User: The target is odorant-binding protein 2b, from Simiiformes.

Target sequence: MKTLFLGVTLGLAAALSFTLEEEDITGTWYVKAMVVDKDFPEDRRPRKVSPVKVTALGGGKLEATFTFMREDRCIQKKILMRKTEEPGKYSAYGGRKLMYLQELPRRDHYIFYCKDQHHGGLLHMGKLVGRNSDTNREALEEFKKLVQRKGLSEEDIFTPLQTGSCVPEH

Starting binder: GLSPAERRRRLVRRIADAYLEFLNEHEGPDFDAAMRAVTRAAGVPESEVESYALSAFQVVDYESLHQ

Model: All structures and outcomes here are computed predictions, untested by experiment.

User: What do E21->F, N24->V and E25->H do to the binder?

Model: They are predicted to impair binding, so the starting design remains the incumbent, the best so far. Binder N24 originally hydrogen bonds to the backbone of target K78 and L80 and rests against I79, while binder E21 and E25 make little contact. The variant cannot be placed reliably. Valine's inability to form those bonds is a plausible cause, though the substitutions are not separated.

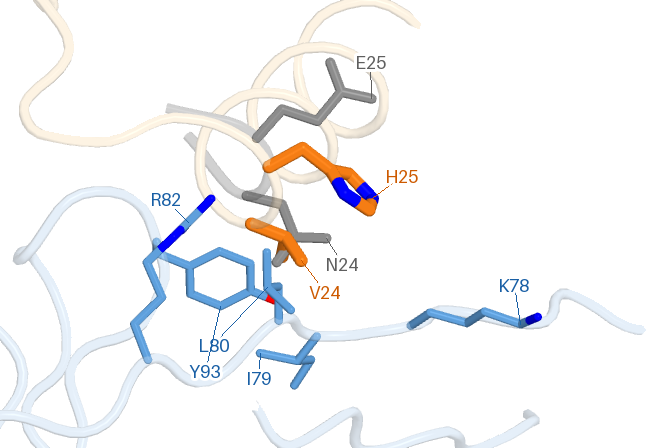
N24->V and E25->H overlaid on the earlier pose, with old side chains gray, new ones orange and target K78, I79, L80 and R82 blue. Dashes in these pictures mark polar contacts in a single prediction; the text goes by what most predictions agree on, which may be fewer bonds.

User: What about Y62->E with Q67->M?

Model: This pair is predicted to improve binding greatly and becomes the incumbent. Binder Y62 only leans on target R44, whereas E62 forms a salt bridge with it. Binder M67 gives up glutamine's hydrogen bond to target Y93 but still touches F66, I79 and Y93, adding A64, M81, A92, K97 and M99. A flexible, nonpolar side chain seems suited to this largely hydrophobic pocket, although either substitution could supply the gain.

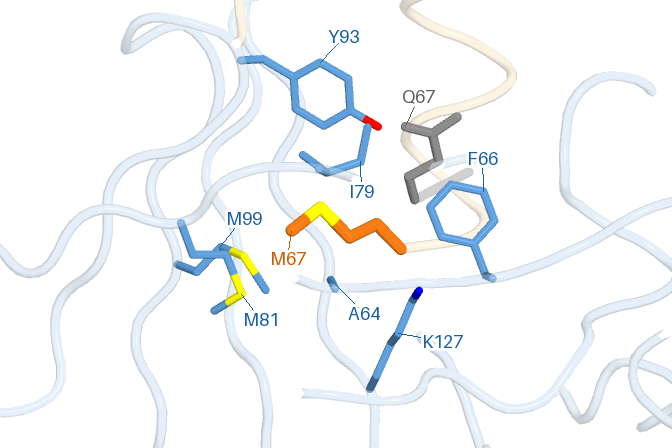
Q67->M with target A64, F66, I79, M81, Y93 and M99.

User: How do H66->Y and M67->Q fare?

Model: They are predicted to impair binding severely. Binder Y66 meets target P46, replacing histidine's contact with F66 and hydrogen bond to the K48 backbone. Binder Q67 retains only target F66 among methionine's many partners, so an underfilled pocket is a likely explanation.

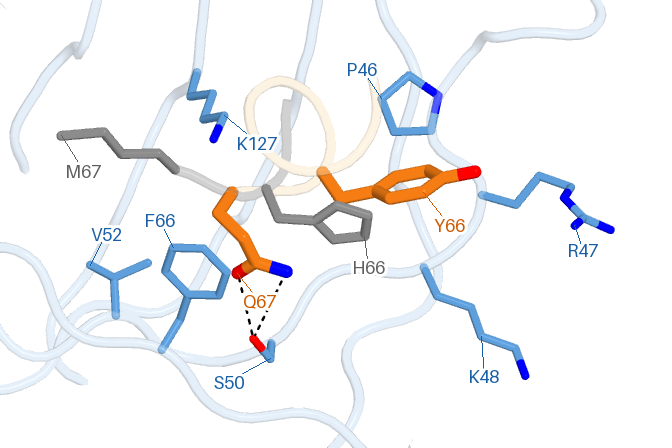
M67->Q and H66->Y with target P46, K48, F66 and K127.

User: And D61->N with M67->I?

Model: Binding is predicted to be greatly impaired. Binder D61 touches target H118 and bonds to the H119 backbone, while N61 only grazes Q117 and H118. Binder I67 stays in the pocket but misses target M81, A92, Y93 and K97. Its shorter, branched shape may fit poorly, though the loss at position 61 could also matter.

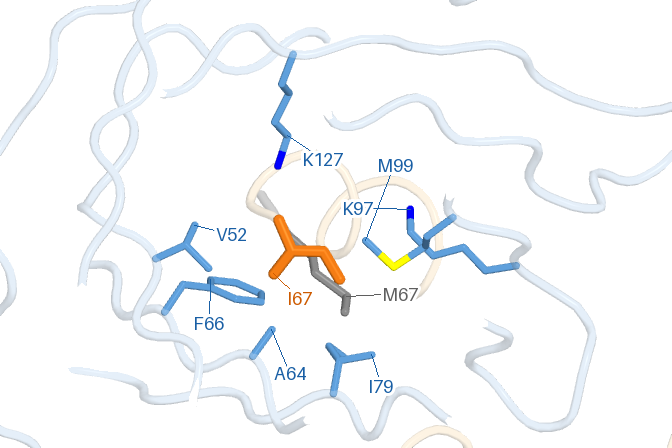
M67->I with target A64, F66, I79, K97 and M99.

User: What happens with R13->N and E63->F?

Model: The pair is predicted to impair binding. Binder N13 still touches target R70 but lacks arginine's salt bridge to E71. Binder F63 keeps contact with target F68 and K77 while forfeiting glutamate's salt bridges to R70 and K77. This basic patch probably prefers an acidic partner.

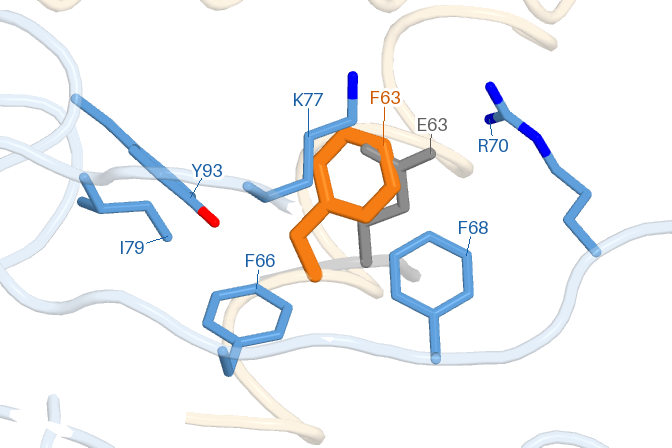
E63->F with target F68, R70 and K77.

User: What do L20->W and M67->D give?

Model: A large impairment of binding is predicted. Binder W20 keeps leucine's contacts with target K77, I79 and Y93, adding F66 and a bond to the K78 backbone. Binder D67 gains a salt bridge to target K97 but loses A64, M81, A92, Y93 and M99. Burying a charge there probably costs more than the bridge repays.

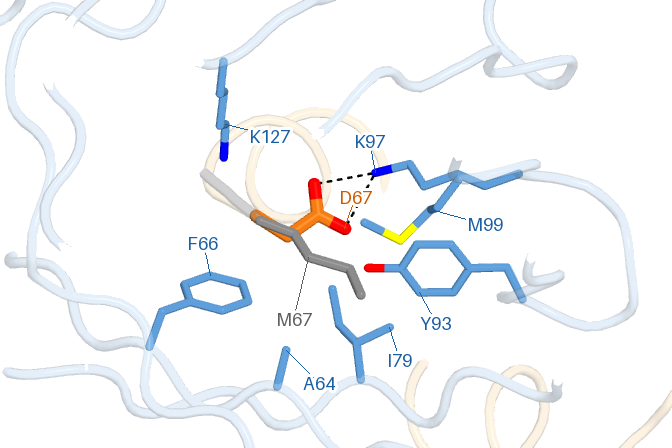
M67->D with target F66, I79, K97 and M99.

User: How about L20->D and N24->K?

Model: These are predicted to impair binding sharply, and no reliable placement emerges. Judging from the incumbent, aspartate puts a charge where binder L20 covers target I79 and Y93. Lysine may also fail to reproduce the bonds from binder N24 to the target backbone at K78 and L80.

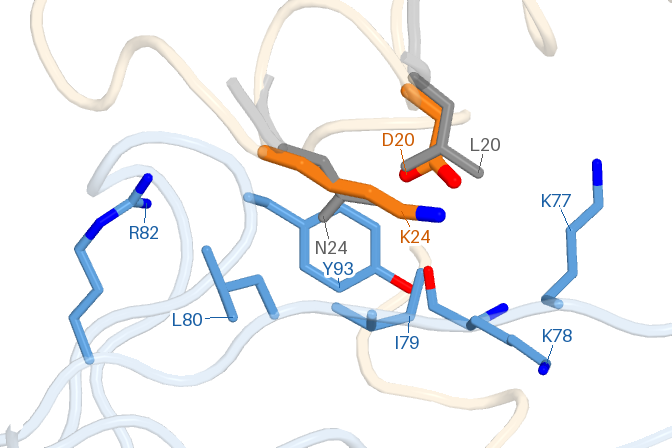
L20->D and N24->K overlaid on the earlier pose, with target K78, I79, L80 and Y93.

User: And E62->A with M67->E?

Model: This design is also predicted to impair binding greatly. Its position on the target is uncertain, so new contacts cannot be read. Alanine cannot keep the salt bridge from binder E62 to target R44, and glutamate brings a charge to methionine's hydrophobic site. Both plausibly hurt.

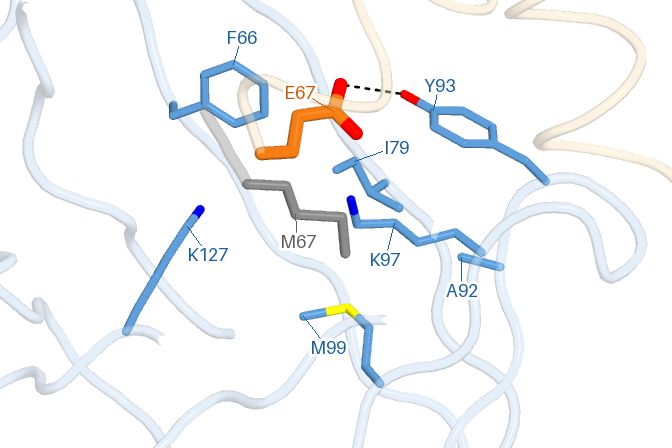
M67->E with target F66, I79, Y93, K97 and M99.

User: What comes of R13->H and S64->K?

Model: Predicted binding is about the same, and the incumbent stays. Binder H13 remains against target R70, shedding both arginine's salt bridge to E71 and its like-charge approach to R70, effects that may cancel. Binder K64, like serine, touches target Y93 and bonds to K97 through its own backbone.

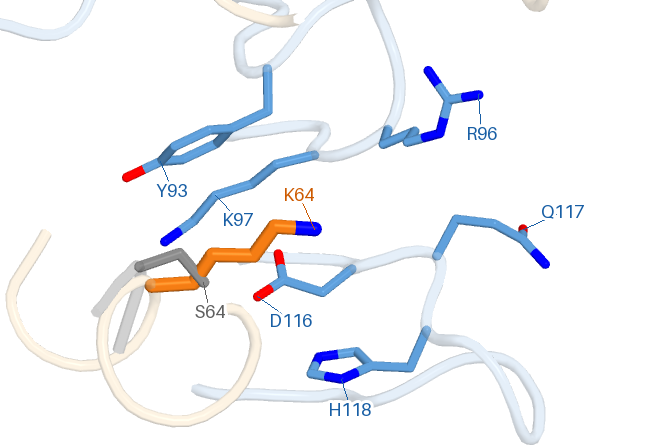
S64->K with target Y93, R96 and K97.

User: What about R13->A and S64->I?

Model: Together they are predicted to impair binding strongly. Binder A13 loses target R70 and E71 altogether, while binder I64 keeps serine's contacts and adds packing against target R96 and K97. The missing contact at 13 may be responsible, or isoleucine's branching near the backbone may strain the helix.

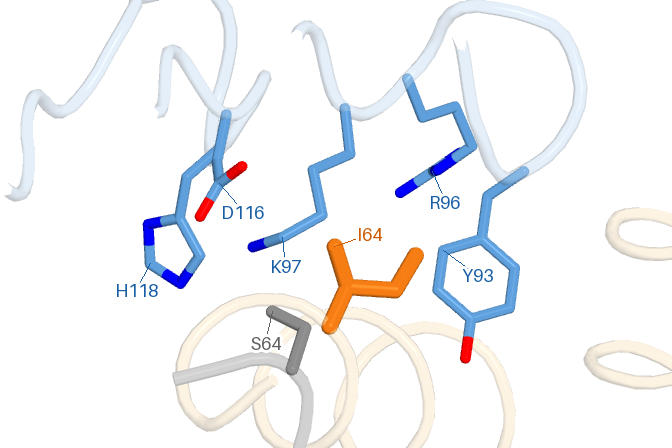
S64->I with target Y93, R96 and K97.

User: How do S64->W and L65->Y compare?

Model: They leave predicted binding essentially unchanged and are not kept. Binder W64 reaches beyond serine's partners to target I79, A92, M99 and C114. Binder Y65 keeps target F40 but trades P46, H118 and K127 for M125 and hydrogen bonds to K97 and D116. Meanwhile binder L20 loses target K77 and I79, so the added bulk may gain contacts at the expense of others.

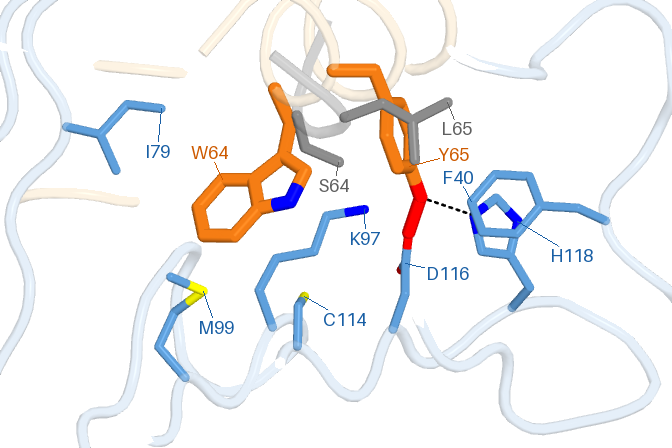
S64->W and L65->Y with target F40, I79, K97, M99, C114 and D116.

User: And R13->F with H66->Y?

Model: This design is predicted to improve binding and takes over as incumbent. Binder F13 lies against target R70 and E71, losing a salt bridge but removing a positive charge beside R70. Binder Y66 exchanges histidine's bond to the target K48 backbone for broader packing across P46, F66 and F68. Either could help, and the result suggests that M67->Q drives the earlier setback involving H66->Y.

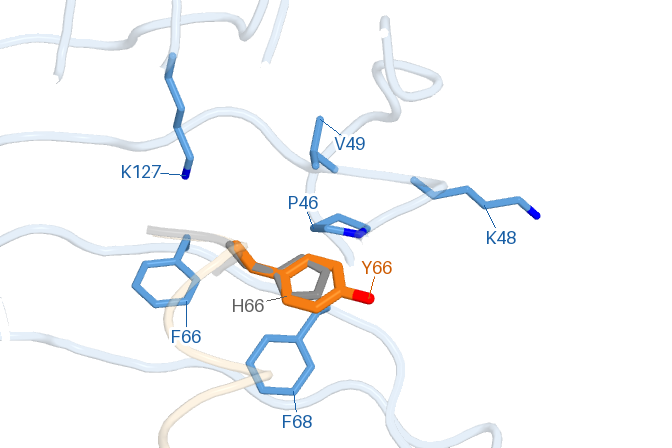
H66->Y with target P46, K48, F66 and F68.

User: What do R10->K and E63->D do?

Model: They are predicted to impair binding. Binder K10, like arginine, sits near the positive target R73, and binder D63 keeps target F68 and the R70 salt bridge. These contacts do not explain the result, although elsewhere binder S64 loses its bond to target K97 and binder M67 loses target Y93.

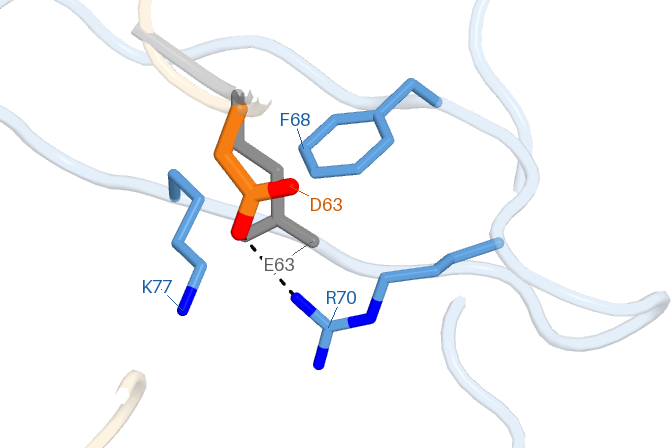
E63->D with target F68, R70 and K77.

User: How about H26->T and Y66->F?

Model: Impaired binding is predicted. Binder position 26 only brushes target R82 and G94 either way. Without its hydroxyl, the ring at binder position 66 keeps target P46 and F68 but loses target F66. Binder G28 also loses its backbone bond to target G94, so either substitution could be responsible.

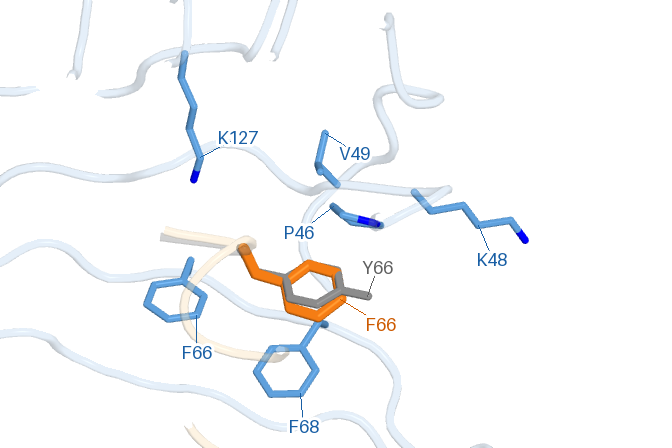
Y66->F with target P46, F66 and F68.

User: And F13->Y with Y66->H?

Model: Binding is predicted to hold roughly level, so the incumbent stands. Binder Y13 keeps target R70 but loses E71, and binder H66 keeps target F66 and F68 but loses P46. Both rings apparently preserve enough of the packing.

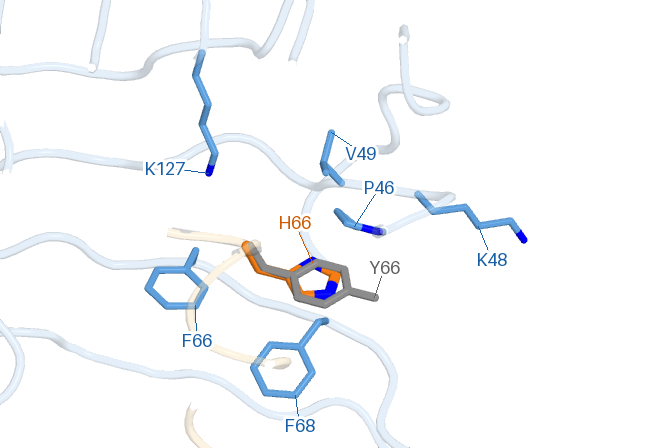
Y66->H with target P46, F66 and F68.

User: What happens with N24->Q, A34->V and Q58->E?

Model: The three are predicted to improve binding, giving a new incumbent. Binder Q24 preserves asparagine's hydrogen bonds with target K78, L80 and R82 and adds contact with I79, perhaps through its extra length. Binder position 34 has no lasting contact before or after, and E58 loses glutamine's faint touch on target R44. Q24 offers the most visible explanation, but the others might stabilize the binder's helices.

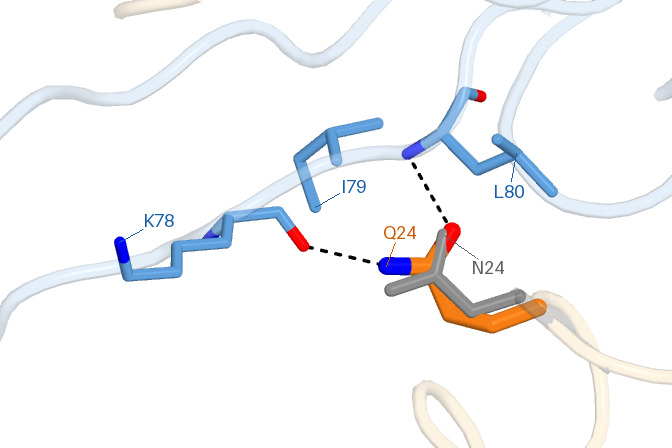
N24->Q with target K78, I79 and L80.

User: What about R10->K, F13->N and D61->S?

Model: This combination is predicted to impair binding. Binder K10 gains a salt bridge to target E71, and binder N13 hydrogen bonds to that residue in place of phenylalanine's packing. However, binder S61 reduces aspartate's network with target H118 and H119 to a hydrogen bond with H118. That loss, or the missing ring at 13, may outweigh the gains.

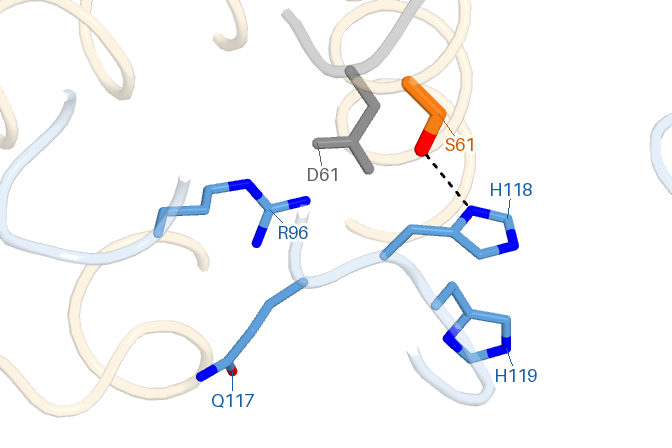
D61->S with target R96, Q117, H118 and H119.

User: How do L20->W and D61->T fare?

Model: Binding is predicted to be impaired. Binder W20 adds target F66 to leucine's partners, while binder T61 touches target H118 without aspartate's hydrogen bonds to H118 and H119. Binder Q24, E27 and G28 also lose bonds to target R82, S91 and G94, respectively. Tryptophan may displace that stretch, but its effect is not isolated.

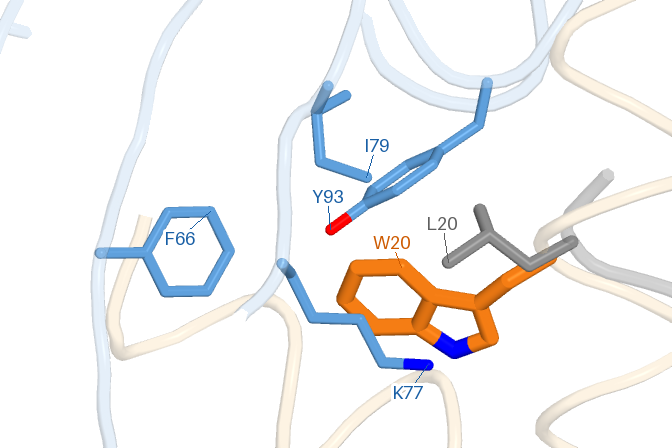
L20->W with target F66, K77, I79 and Y93.

User: Which design is best overall?

Model: The one carrying R13->F, N24->Q, A34->V, Q58->E, Y62->E, H66->Y and Q67->M. Together these are predicted to improve binding greatly over the start, with a confidently modelled interface.

Final binder: GLSPAERRRRLVFRIADAYLEFLQEHEGPDFDAVMRAVTRAAGVPESEVESYALSAFEVVDEESLYM

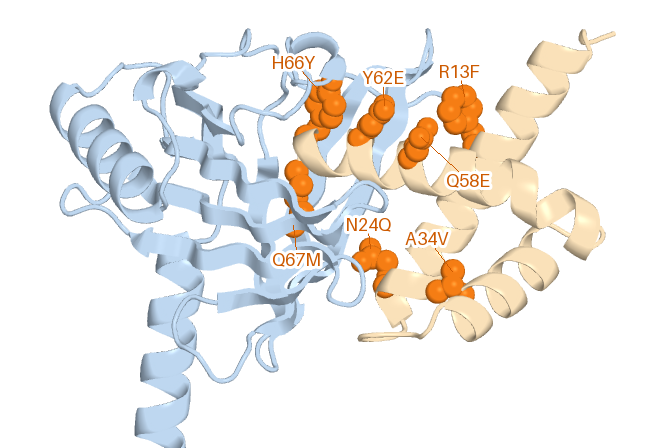
The final complex, with the target pale blue, the binder pale orange and side chains that differ from the start as orange spheres.

User: What does this target want from a binder?

Model: The predictions most consistently favor methionine at binder position 67, in the pocket lined by target A64, F66, I79, M81, Y93 and M99. They also favor a ring at binder 66 spanning target F66 and F68, an uncharged ring at binder 13 against target R70, and leucine at binder 20 over target I79 and Y93.

Around that packing, they favor glutamine at binder 24 for the target backbone at K78 and L80, and an acidic run: binder D61 for target H118 and H119, binder E62 for target R44, and binder E63 for target R70.

Because the substitutions come in groups, each preference is an inference. With that caution, the predictions argue against polar, charged or branched replacements for binder M67, charge or extra bulk at 20, alanine or asparagine at 13, losing the amide at 24, and disturbing the acidic run.